Q: How does an antibody grip a surface crowded with both acids and arginines, where a charge that suits one neighbor may repel the next? The site lies on an ArsR family transcriptional regulator from a Phycisphaerae bacterium.

Target sequence: MTTKARAKPSLPDEVFSKIAPVLRVLGHPDRLRIVDLLLREDVTVADVAERLDLAPNAVSQHLSGMAAHSIVRRHRDGRRVYYRVVHPVAKSLLQCMYRNAPRGRRR

Starting antibody Fv: VH: QVQLQQPGAELVKPGASVKLSCKASGYTFTNYFMNWVKQRPGQGLEWIGNVVPEDGSTNYNEKFKNKATLTVDTSSSTAYMQLSSLTSDDSAFYYCVRQNDGNLDYWGQGTLVTVSA VL: EIVMTQAAPSVPVTPGESVSISCRSSKSLRHIKGKYSLNWFLQRPGQSPQLLIYRASNRASGVPDRFSGSGSETAFTLRTSRVEAEDVGVYYCMQSLEKPRTFGSGTKLELK

A: It has to pair charges locally and satisfy exposed backbone groups. All structures and outcomes here are computed, with no experimental measurement behind them. H: and L: mark the antibody's heavy and light chains, each numbered sequentially; target residues have no prefix.

Q: What do H:S57D and L:E98Q do?

A: H:S57 only grazes H75 and R84, while L:E98 sits near the like-charged E41. The mutant is a predicted gain and becomes the parent sequence, the base for further substitutions. H:D57 packs against H75 and forms a salt bridge with R84, and neutral L:Q98 rests on E41. Added attraction and relieved repulsion may both contribute.

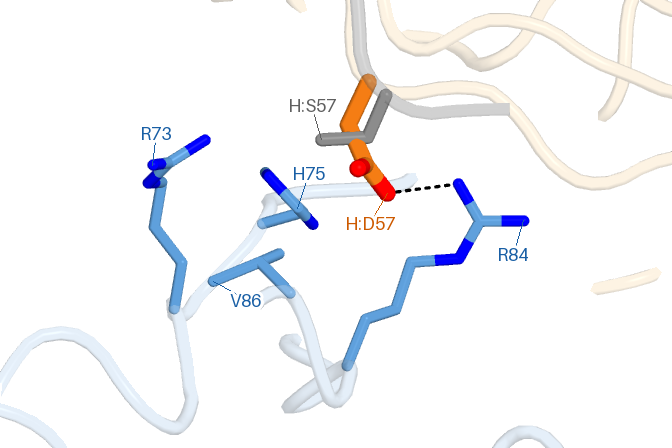
H:S57D near H75 and R84, with the old side chain gray, the new one orange and target residues blue. Throughout, dashed lines are the polar contacts of just the one model drawn; a bond that most other predictions lack is treated as absent in the text.

Q: What about H:D101M with L:K99T?

A: H:D101 hydrogen-bonds with D77, R79 and R80 and pairs with R79's charge; L:K99 bonds to R40's backbone and pairs with D42. The calculation strongly disfavors this mutant. No reliable pose emerges, so blaming the removed charges is only an inference.

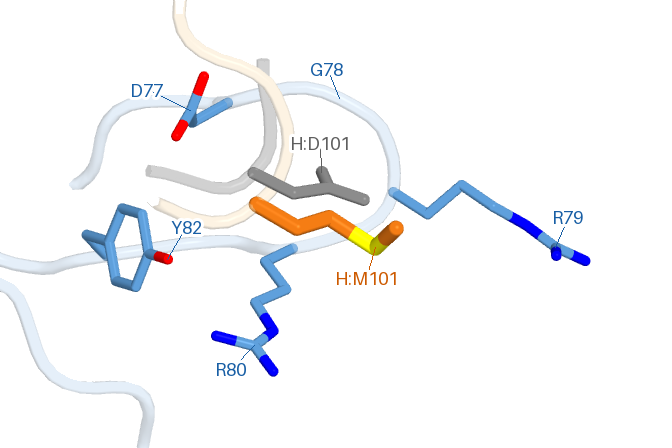
H:D101M beside D77, R79 and R80.

Q: And H:Q99T with L:K99R?

A: H:Q99 packs against and hydrogen-bonds to D77; L:K99 holds R40 and D42. This pair is expected to help, and both join the parent sequence. H:T99 keeps the D77 bond. L:R99 retains the salt bridge and R40 bond while reaching the backbones of L38 and L39, plausibly because arginine offers more hydrogen-bond donors.

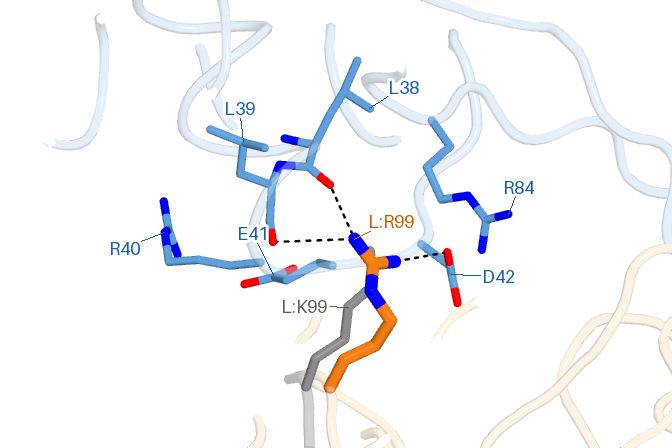
L:K99R beside L38, L39, R40 and D42.

Q: How do H:D55E and L:L97I fare?

A: H:D55 pairs with R73 and hydrogen-bonds to H75, and L:L97 lies against E41. The predicted loss is large. H:E55 merely packs against its partners, neighboring H:D57 loses its R84 salt bridge, and L:I97 scarcely reaches E41. Length and branching seem to matter even when charge is preserved.

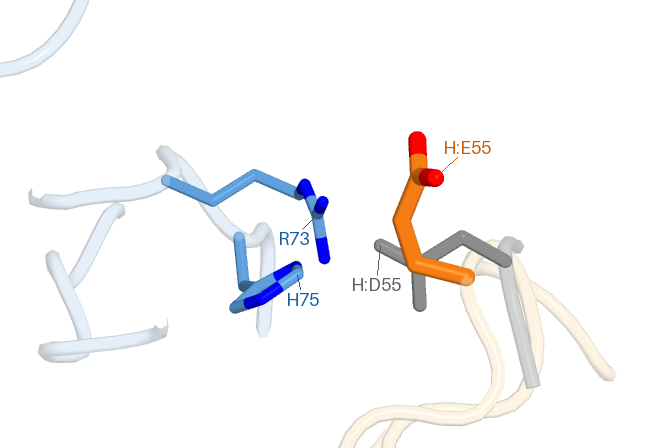
H:D55E with R73 and H75.

Q: What happens with H:N100K and L:R99L?

A: H:N100 skims D77 and G78, whereas L:R99 engages D42 and the backbone from L38 to R40. This is a much poorer predicted binder. H:K100 remains marginal and L:L99 finds no lasting contact. Leucine's inability to replace arginine's polar bonds is a likely cause.

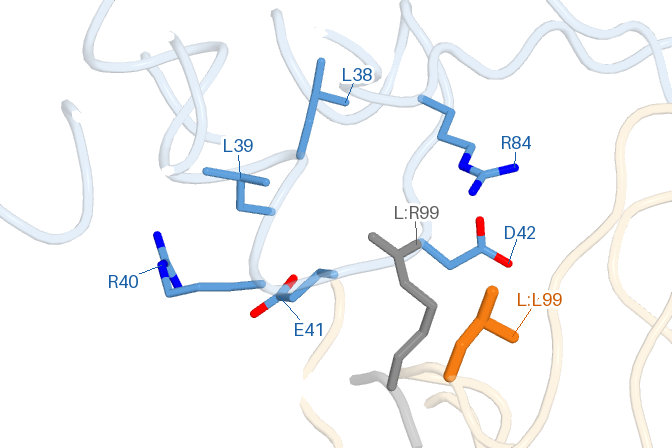
L:R99L near L38, L39, R40 and D42.

Q: And L:L97F with L:Q98N?

A: Both original residues rest against E41. The substitutions are expected to hurt. L:F97 still meets E41, but the shorter L:N98 hardly does, which may loosen this patch.

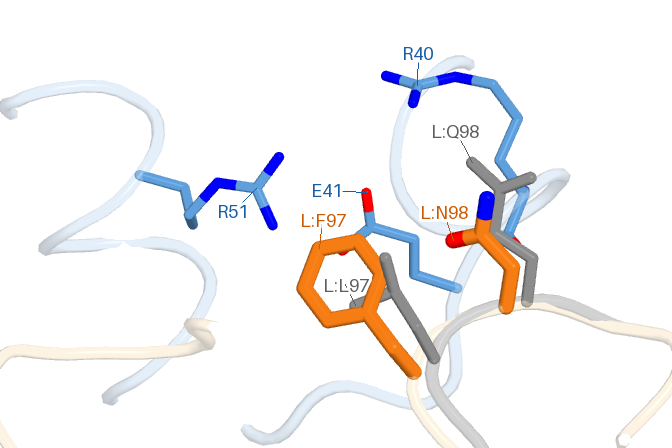
L:L97F and L:Q98N around R40, E41 and R51.

Q: What comes of H:T99N and L:I32T?

A: H:T99 bonds to D77, and L:I32 lies across D47, E50 and R51. Predicted binding is about level, so the parent sequence stays. H:N99 preserves the D77 bond, while L:T32 gives up R51. H:D101 trades some backbone bonds for an R80 salt bridge and a Y82 bond, perhaps balancing the losses.

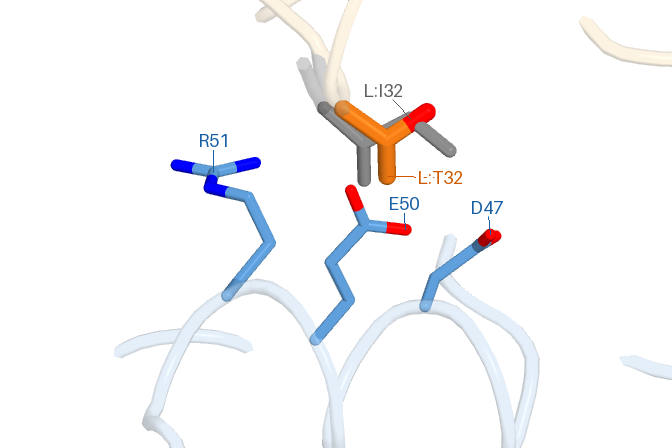
L:I32T against D47, E50 and R51.

Q: What if L:L97F comes with L:R30K?

A: L:L97 contacts E41, and L:R30 just brushes R51. The result is a predicted loss. L:F97 stays on E41, L:K30 has no stable partner, and nearby backbone bonds to E50 and R51 disappear. Both mutants carrying L:F97 are disfavored, casting suspicion on its bulk, though neither isolates it.

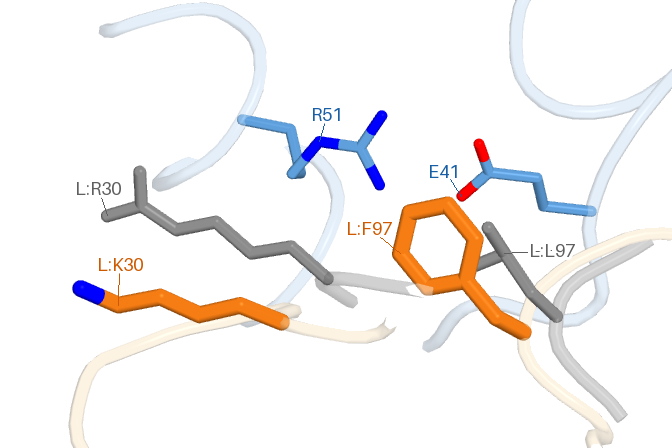
L:L97F and L:R30K with E41 and R51.

Q: How about H:D55L and L:K33R?

A: H:D55 bonds to R73 and H75; L:K33 reaches E50 through its own backbone. This mutant is heavily disfavored by the calculation. L:R33 keeps that bond, but H:L55 offers only packing, and the H:D57 bridge to R84 breaks. Together with the glutamate mutant, this suggests a specific need for aspartate.

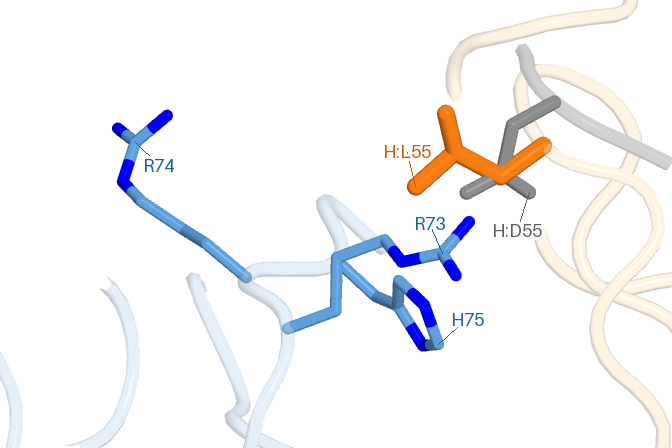
H:D55L beside R73 and H75.

Q: And H:N59R with H:T99Y?

A: H:N59 lightly touches R84, and H:T99 bonds to D77. The prediction hardly moves, and neither is kept. H:R59 bonds to V85's backbone but presses a positive charge against R84, effects that may cancel. H:Y99 packs against D77 in place of bonding.

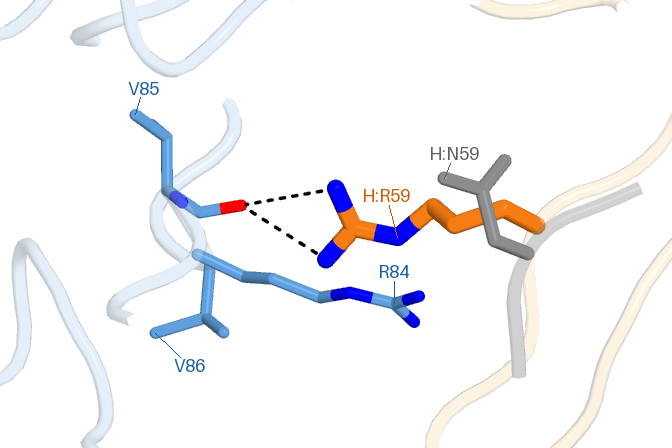
H:N59R near R84 and V85.

Q: What do H:F33Q and L:H31E do?

A: H:F33 packs against H75, D77 and Y82; L:H31 bonds to D47 and, through its backbone, R51. They are expected to hurt badly. H:Q33 retains only D77, and L:E31 pairs with R80 but sits near acidic D47. Lost packing and new repulsion could each be responsible.

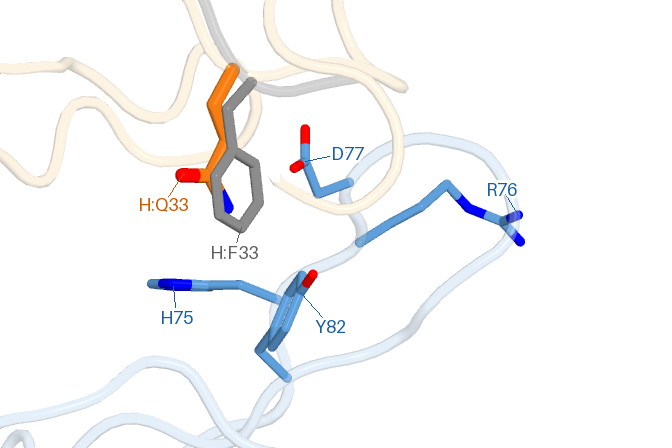
H:F33Q among H75, D77 and Y82.

Q: And H:F33N with L:H31G?

A: The same two rings are replaced, one on H75, D77 and Y82, the other on D47. A large predicted loss follows. H:N33 hydrogen-bonds to D77 and Y82 without the ring's packing, and L:G31 makes no sustained contact. A polar bond apparently cannot make up for the surface both positions surrender.

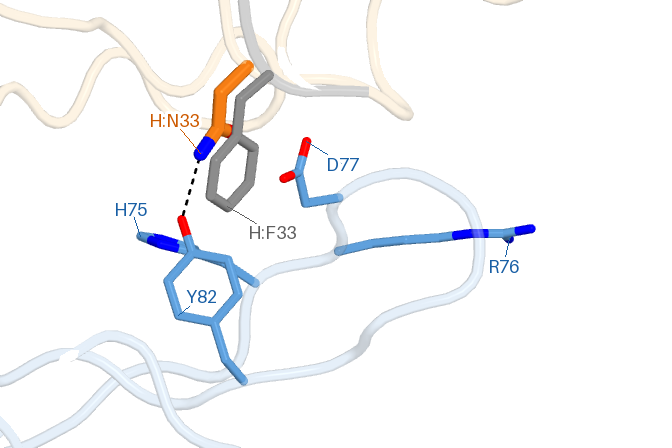
H:F33N among H75, D77 and Y82.

Q: What about H:F33L with H:E54R?

A: H:F33 covers H75, D77 and Y82, while H:E54 only grazes R76. Computed binding is essentially unchanged, and the parent sequence stands. H:L33 still packs against H75 and D77, and H:R54 has no regular partner. Nonpolar bulk may therefore matter more than aromaticity at H:33.

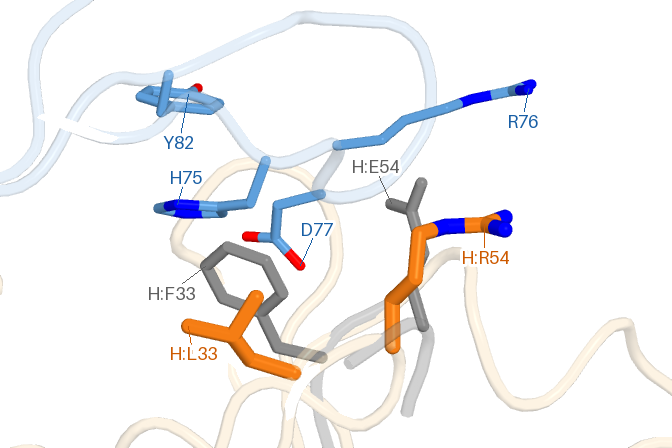
H:F33L and H:E54R near H75, R76, D77 and Y82.

Q: How do H:Y32H and L:H31K fare?

A: H:Y32 rests on G78, and L:H31 engages D47 and R51. The calculation favors this mutant, so both enter the parent sequence. H:H32 makes only glancing contacts, while L:K31 packs against D47 and bonds to D42's backbone. A long, positive side chain plausibly suits this acidic patch, although its effect is not isolated.

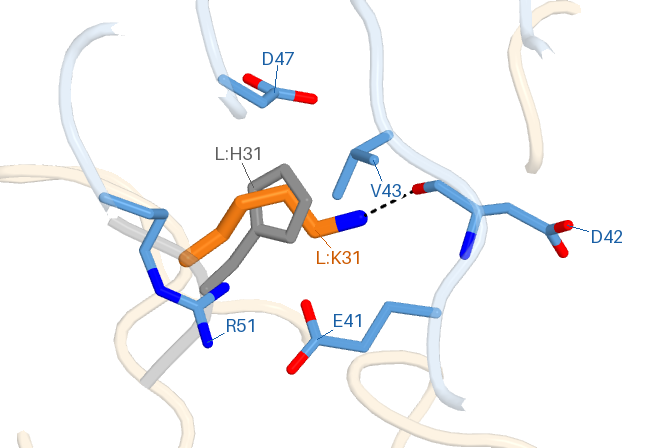
L:H31K beside D42 and D47.

Q: And H:V52L with H:D57H?

A: Both original residues touch H75, and H:D57 also pairs with R84. The mutant is a poorer predicted binder. H:L52 keeps H75, but H:H57 only leans on R84. Although H:D55 picks up an R84 salt bridge, H:N50 loses its bond there and H:F33 loses packing on D77 and Y82, probably an unfavorable trade.

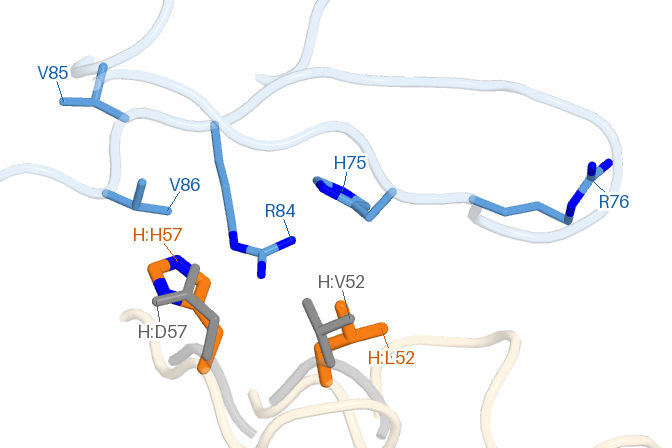
H:D57H and H:V52L near H75 and R84.

Q: Which design is best overall, and what does this target want?

A: The best carries H:Y32H, H:S57D, H:Q99T, L:H31K, L:E98Q and L:K99R. It is a far better predicted binder than the start, with a confidently modelled interface.

Final sequence: VH: QVQLQQPGAELVKPGASVKLSCKASGYTFTNHFMNWVKQRPGQGLEWIGNVVPEDGDTNYNEKFKNKATLTVDTSSSTAYMQLSSLTSDDSAFYYCVRTNDGNLDYWGQGTLVTVSA VL: EIVMTQAAPSVPVTPGESVSISCRSSKSLRKIKGKYSLNWFLQRPGQSPQLLIYRASNRASGVPDRFSGSGSETAFTLRTSRVEAEDVGVYYCMQSLQRPRTFGSGTKLELK

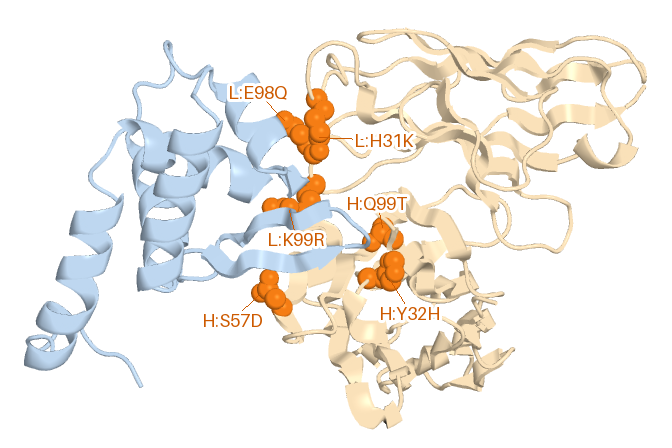
The final complex, with the target pale blue, the binder pale orange and substituted side chains as orange spheres.

Because substitutions come in pairs, individual preferences are inferred. On the basic side, the predictions favor aspartates: H:D55 facing R73, H:D57 facing R84 and H:D101 at the R79 turn. They also favor phenylalanine or leucine at H:33, against H75, while H:99 tolerates varied side chains.

On the acidic side, they favor long, positive donors at L:31 and L:99 near D42, with leucine at L:97 and neutral glutamine at L:98 against E41. They argue against lengthening or neutralizing H:D55, making H:33 polar, enlarging L:97, removing the charge at L:99, or placing acids beside E41 and D47.